# Substitutions in a nanobody against HypC

The target was the hydrogenase assembly protein HypC from Candidatus Komeilibacteria. The site combined its N-terminal loop, a patch of strands, and a helical stretch with both hydrophobic and charged side chains.

Target sequence: MCFTIPRKIVSVHGTVAVLEDGTEADIEGIPGCRPDDYLFVTSGIAIERIDKDDGDASRRLIKKTYVEISNRN

Starting nanobody: QVQLQESGGGLVQAGGSLRLSCAASGRTSSIVATGWFRQAPGKEREFVAAIPVENGPTYDADSVKGRFAISRDNAKNTVYLQMNSLKPEDTAVYYCAALALIVPSSPYYLRLYWGQGTQVTVSS

Computed backbone of the complex, before any changes:
Amino acid sequence: MCFTIPRKIVSVHGTVAVLEDGTEADIEGIPGCRPDDYLFVTSGIAIERIDKDDGDASRRLIKKTYVEISNRN
Amino acid sequence: QVQLQESGGGLVQAGGSLRLSCAASGRTSSIVATGWFRQAPGKEREFVAAIPVENGPTYDADSVKGRFAISRDNAKNTVYLQMNSLKPEDTAVYYCAALALIVPSSPYYLRLYWGQGTQVTVSS
């Protein structure tokens, strides 16, 4: 099972956000993006912004349970 | 589309026990894991425990290992946190959080849903 996780914003430049893995996302449709917030991104386009605290918690829970989640059919 | 309601918090003396409950409603079949976090005044929210929805190991933070136990009742869509040997430093608002698979027509993604929190106060 494949799924997308939220990825952290490192910097914002106009309508482009640079993410923690070095990739870029188009944030034209997403107001209020700041470094340390998180984005859900599909095909290079940001679809939702997650604030720092929620993103940090989400990533922690995913990391703790990743093996069980990833092994579902 | 998942709602979570915590209950079971309150005031307890050091050394005592409490059991917190987290009841899930809405699209509960989309939940893949549930966990507990806590936040004391002036501190960052910290991880406490996690349980996958299917059979598998539970995970506990080192600060609560041996004292807290997470469990689930899938028939009731409820996750529990049994807290034993409570200490004043366990005082915090405890939040239930659920990871759910959101299924759009394109890639699946994991979204986190929170409850409103329940206060636990441990007096010395």
């Amino acid at each position: 099972m494949c799924f997308t996780i939220p990825r952290k914003i490192v910097s914002v430049h106009g309508t482009v956000a640079v993410l923690e893995d070095g990739t870029e996302a188009d944030i034209e449709g997403i107001p209020g993006c700041r470094p340390d917030d998180y984005l859900f991104v599909t095909s290079g386009i940001a679809i939702e912004r997650i604030d720092k605290d929620d993103g940090d918690a989400s990533r922690r829970l995913i990391k703790k349970t990743y093996v069980e989640i990833s092994n579902r059919n | 589309q998942v709602q979570l309601q915590e209950s079971g918090g309150g005031l307890v003396q050091a050394g005592g026990s409490l059991r917190l409950s987290c009841a899930a409603s809405g699209r509960t079949s989309s939940i893949v894991a549930t966990g507990w976090f806590r936040q004391a005044p002036g501190k960052e929210r910290e991880f406490v425990a996690a349980i996958p929805v299917e059979n598998g190991p539970t995970y506990d933070a080192d600060s609560v290992k041996g004292r807290f136990a997470i469990s689930r009742d899938n028939a009731k869509n409820t996750v529990y946190l049994q807290m034993n040997s409570l200490k004043p430093e366990d005082t915090a608002v405890y939040y239930c959080a659920a990871l759910a698979l959101i299924v759009p027509s394109s890639p699946y993604y994991l979204r986190l849903y929170w409850g409103q929190g329940t206060q636990v106060t441990v007096s010395s």

All structures and binding effects here came from computation, not experiment. Numbering is sequential along each chain.

Initially, the binder's CDR3 covered target M1, F3, T4 and the strands, while all three CDRs and the framework met the helical stretch.

## 1. G35->W, L99->H, L101->F and L110->D

In CDR1, G35 grazed target L61. In CDR3, L99 touched target L61 and I62, L101 met M1 and F3, and L110 lay against F3, I62 and I69, with a backbone hydrogen bond to T4.

The combined change was predicted to hurt binding severely. No reliable complex emerged. Lost hydrophobic packing or crowding could have been responsible, but no substitution could be singled out.

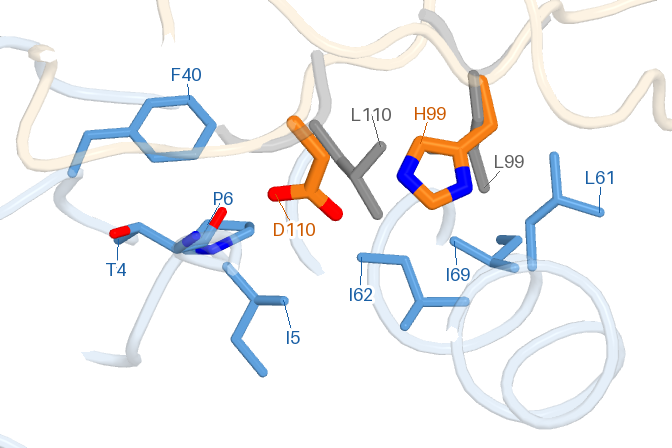
L110->D and L99->H are overlaid on the earlier pose near target T4, L61, I62 and I69, with old side chains gray, new ones orange and target residues blue. Dashes in these pictures mark polar contacts in a single prediction; the description keeps to bonds found in a majority of the models.

## 2. R111->T

R111 in CDR3 formed a salt bridge with target E48. Bearing R111->T, the binder was predicted to bind less strongly. Its placement was uncertain, but a short, neutral threonine presumably could not replace the charge pairing.

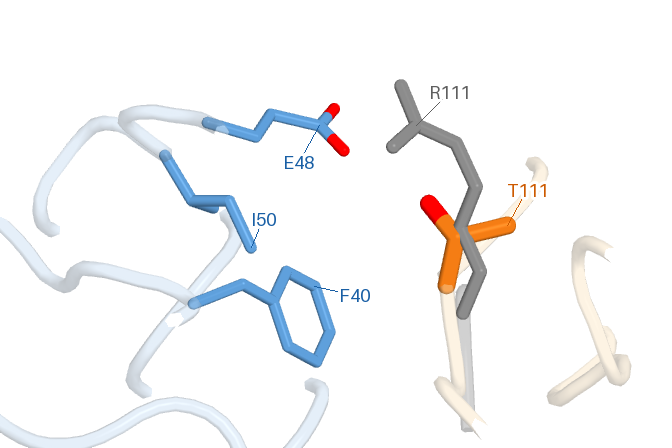
R111->T is shown with target F40, E48 and I50.

## 3. L110->V

Binder L110 rested against target F3, I62 and I69. The L110->V mutant looked, by prediction, neither better nor worse than the best design so far. Valine lost the I69 contact and the backbone bond to target T4, but still reached F3 and I62, which apparently sufficed. Leucine stayed.

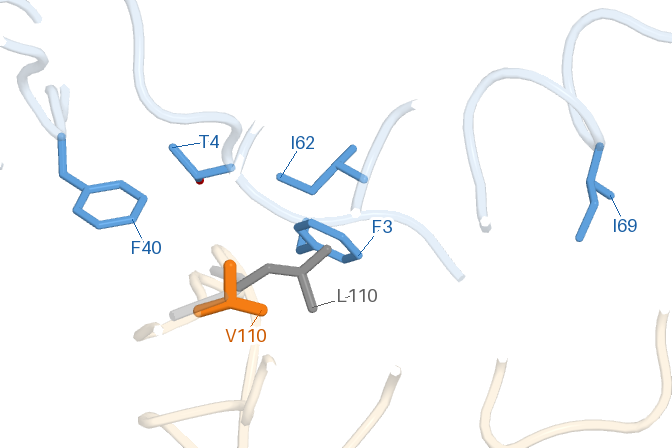
L110->V is shown with target F3, T4, I62 and I69.

## 4. A33->V

A33 in CDR1 touched target T65. As a variant of the best design so far, A33->V was a stronger predicted binder, and it was kept.

Valine still met T65, perhaps filling the space better. Elsewhere, binder F37, L99 and L112 gained contacts with target L61, S58 and D54, respectively, while binder V32 lost I69 and R72, and F47 lost K64.

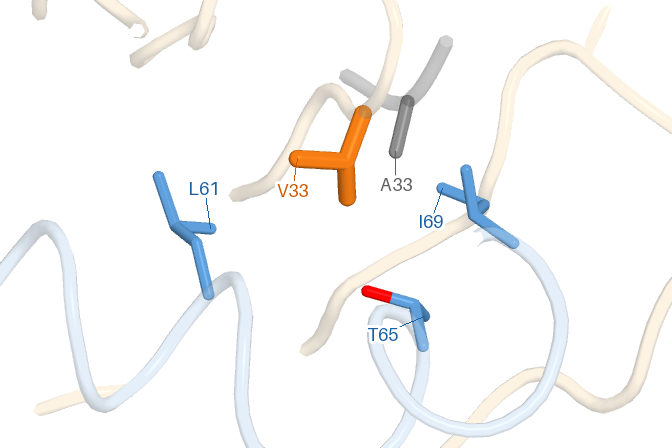
A33->V is shown with target L61, T65 and I69.

## 5. L112->F

L112 in CDR3 now lay against target D54. The L112->F change was predicted to hurt binding. Phenylalanine met target A57 and S58 instead, and binder L99 lost its S58 contact. The ring may have been too bulky beside the helix, despite contacts gained elsewhere.

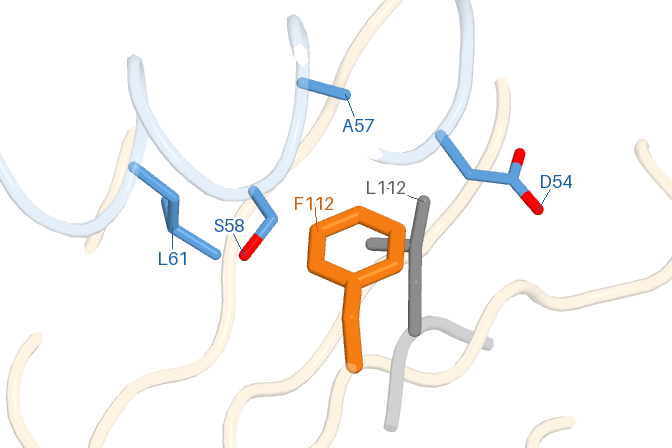
L112->F is shown with target D54, A57, S58 and L61.

## 6. L101->E

Binder L101 covered target M1 and F3. With L101->E, the binder was expected to bind less strongly. Glutamate only skimmed those residues, probably because a carboxylate is a poor partner for their nonpolar side chains.

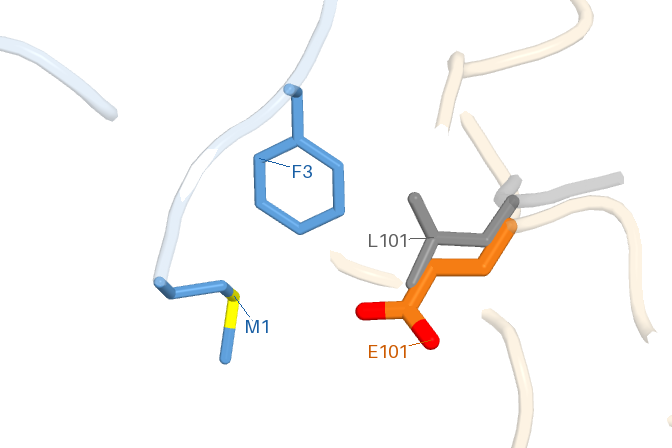
L101->E is shown with target M1 and F3.

## 7. L110->N

Binder L110 sat against target F3 and I62. In the model, the L110->N mutant looked like a worse binder than the best design so far.

Asparagine touched target F40 instead. Binder Y108 also lost its backbone bond to target T4, and binder L99 left L61. Since valine had been tolerated, polarity was the likely problem.

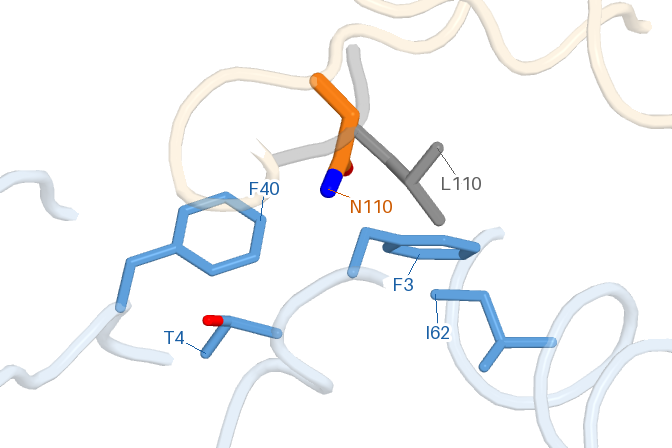
L110->N is shown with target F3, T4, F40 and I62.

## 8. V33->A, P107->F, L110->D and R111->D

Binder V33 touched target T65, P107 met T42, L110 contacted F3 and I62, and R111 paired with E48. This mutant was a far weaker predicted binder than the best design so far.

It had no trustworthy binding geometry. Acidic groups facing a hydrophobic patch and target E48 were plausible causes, though their effects were not separated.

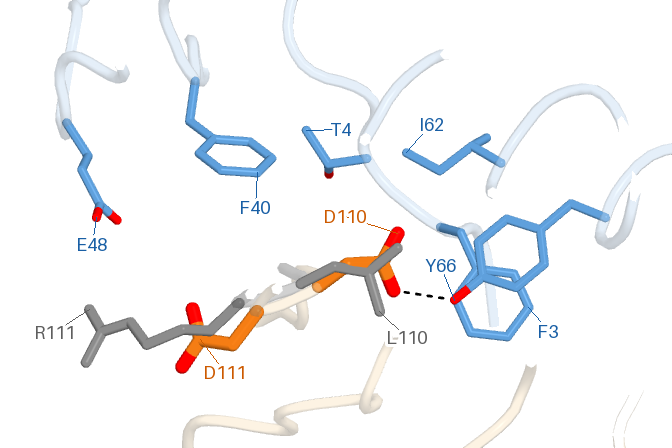
L110->D and R111->D are shown with target F3, F40, E48 and I62.

## 9. S106->Y, Y109->F, L110->D and L112->A

Within CDR3, S106 had no consistent partner, Y109 lay on target F40 and I47, L110 on F3 and I62, and L112 on D54. Together, the changes were computed to hurt binding greatly.

The binder could not be placed reliably. L110->D, shared with mutants 1 and 8, was a reasonable suspect, but it had not been tested alone.

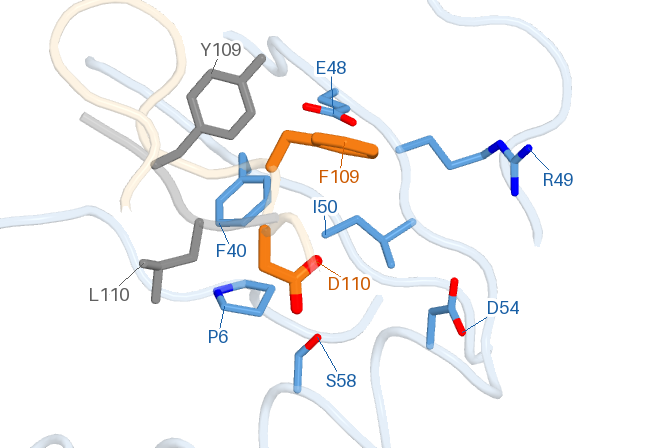
Y109->F and L110->D are overlaid on the earlier pose near target P6, F40 and E48.

## 10. Y109->M

Binder Y109 covered target F40 and I47 on the strands. Bearing Y109->M, the binder had about the same predicted strength. Methionine preserved those contacts, suggesting that hydrophobic bulk could serve without a ring. It was not adopted.

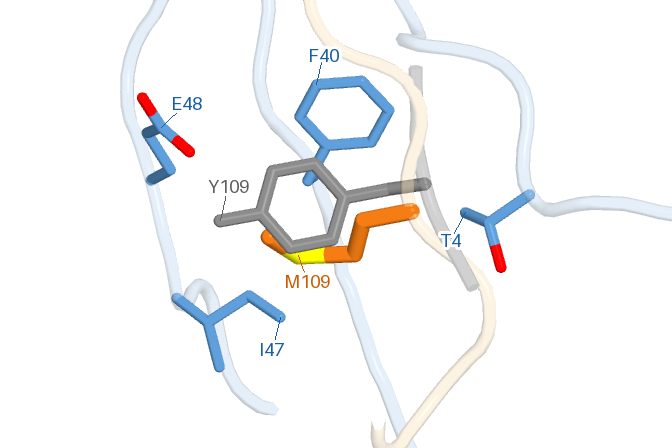
Y109->M is shown with target T4, F40, I47 and E48.

## 11. P57->S

P57 in CDR2 brushed target T65 and E68. The P57->S mutant looked no better or worse in predicted binding, so proline stayed. Serine found no lasting contact, and binder Y108 lost its backbone bond to target T4 without evident cost. Proline had probably contributed little.

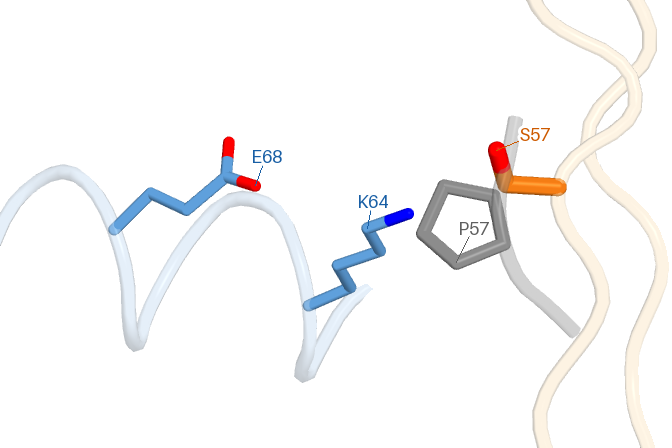
P57->S is shown with target K64 and E68.

## 12. G35->K

Binder G35 made only glancing contact with target L61. As a variant of the best design so far, G35->K was a much weaker predicted binder. No dependable complex was obtained. A long, charged side chain may have found neither room nor a suitable partner beside that leucine.

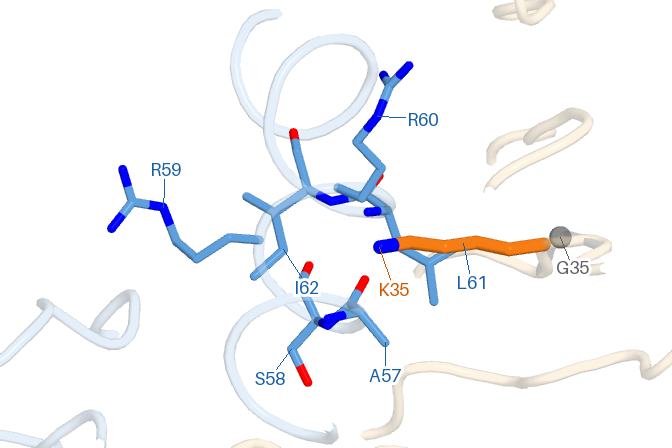
G35->K is overlaid on the earlier pose near target A57, R60 and L61.

## 13. Y59->D

Y59 in CDR2 leaned on target K64. The Y59->D change was predicted to help binding and was carried forward.

Aspartate kept that contact and formed salt bridges with target R60 and K64, while binder V33 gained L61. Matching this basic part of the helix probably explained the gain.

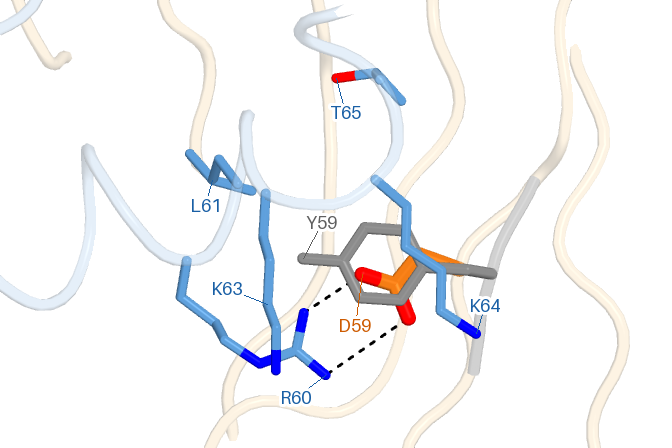
Y59->D is shown with target R60, L61 and K64.

## 14. T34->I

T34 in CDR1 scarcely reached target L61. With T34->I, the binder's computed binding was essentially unchanged. Isoleucine made no persistent target contact, so its extra hydrophobic surface apparently went unused. Threonine stayed.

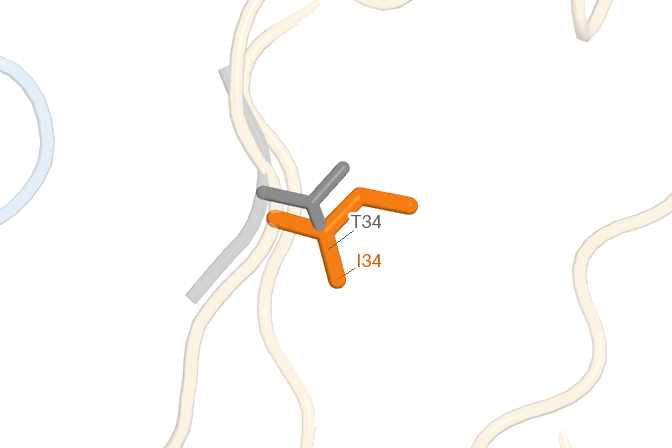
T34->I is shown with no target residue near enough to draw.

## 15. Y109->F

Binder Y109 touched target F40 and I47 and now hydrogen-bonded to E48. The Y109->F mutant looked like a better predicted binder and became the best design so far.

Phenylalanine retained F40 and I47 and added target T4. Binder V32 gained packing and a backbone hydrogen bond with target Y66, and binder A50 reached L61. Improved packing may have outweighed losing both the hydroxyl's bond and binder R111's salt bridge to E48.

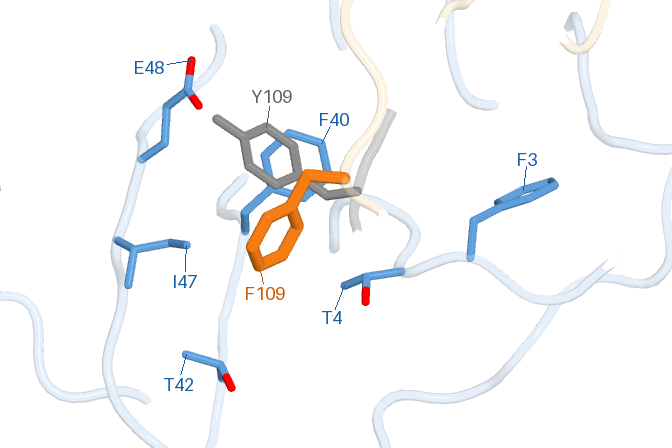
Y109->F is shown with target T4, F40, I47 and E48.

## 16. L112->Y

Binder L112 still rested on target D54. Compared with the best design so far, L112->Y was a far weaker predicted binder. Its contacts could not be established, but together with the phenylalanine result, this suggested that aromatic rings fitted poorly here.

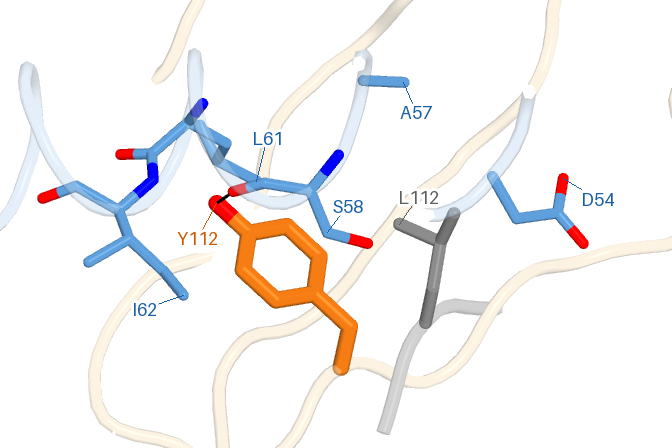
L112->Y is shown with target D54, A57, S58 and L61.

## 17. P52->V, P57->R, D59->Y and L112->V

In CDR2, P52 touched target T65 and Y66, P57 grazed K64 and T65, and D59 paired with R60 while touching K64. Binder L112 met target D54. The combined change was predicted to help binding, and all four substitutions were kept.

The pose shifted. Binder V52 touched target E68, R57 formed a salt bridge with it, the restored Y59 lay on K64 and T65, and V112 met S58 and L61. Framework R45 gained a salt bridge to target D54, while binder V32 left Y66. The new arrangement may have repaid the loss of the R60 pairing, but no single substitution could take the credit.

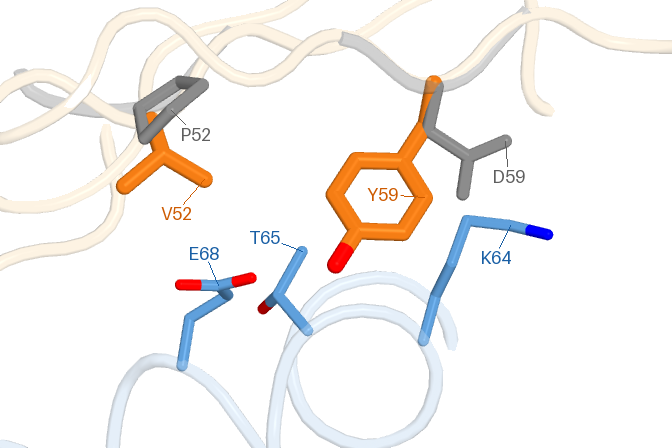
D59->Y and P52->V are shown near target K64, T65 and E68, with the old binder overlaid on the new pose.

## 18. R111->E

Binder R111 lay on target F40 and was again paired with E48. Bearing R111->E, the binder was predicted to bind far less strongly.

Glutamate placed a negative charge near E48. Binder L110 lost target I5 and I62, and V112 lost L61, suggesting that repulsion loosened the neighboring packing.

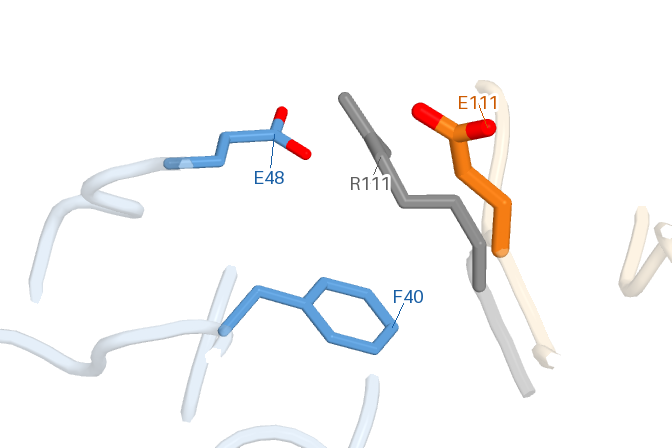
R111->E is shown with target F40 and E48.

## What this target wants from a binder

The best design overall was mutant 17, predicted to bind far better than the start, with a confidently modelled interface. It carried A33->V, P52->V, P57->R, Y109->F and L112->V.

Final sequence: QVQLQESGGGLVQAGGSLRLSCAASGRTSSIVVTGWFRQAPGKEREFVAAIVVENGRTYDADSVKGRFAISRDNAKNTVYLQMNSLKPEDTAVYYCAALALIVPSSPYFLRVYWGQGTQVTVSS

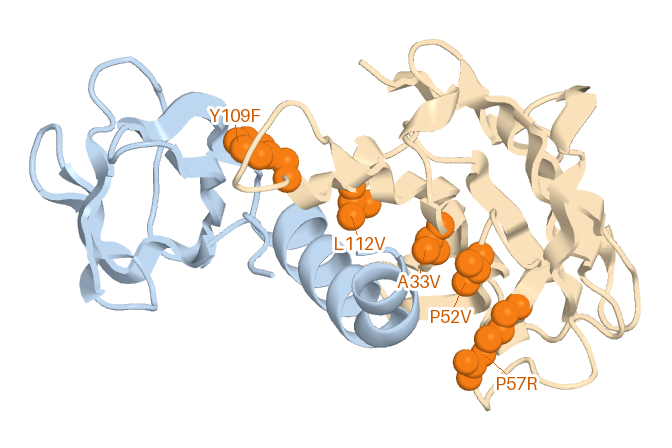
The final complex is shown with the target pale blue, the binder pale orange and side chains differing from the start as orange spheres.

The predictions favored a largely hydrophobic CDR3, with L101 on target F3, leucine or valine at 110 against F3 and I62, and phenylalanine at 109 over F40 and I47. In the final model, binder L99 also met the helix, and the backbones of Y108 and L110 bonded to target T4. Arginine was preferred at binder position 111, opposite target E48.

Along the helix, they favored valine at binder position 33 and, as a group, V52, R57, Y59 and V112. Aspartate at 59 had suited target R60 and K64 in the earlier pose.

They disfavored glutamate at binder position 101, polar residues at 110, threonine or an acid at 111, aromatic rings at 112, and lysine in place of the small G35.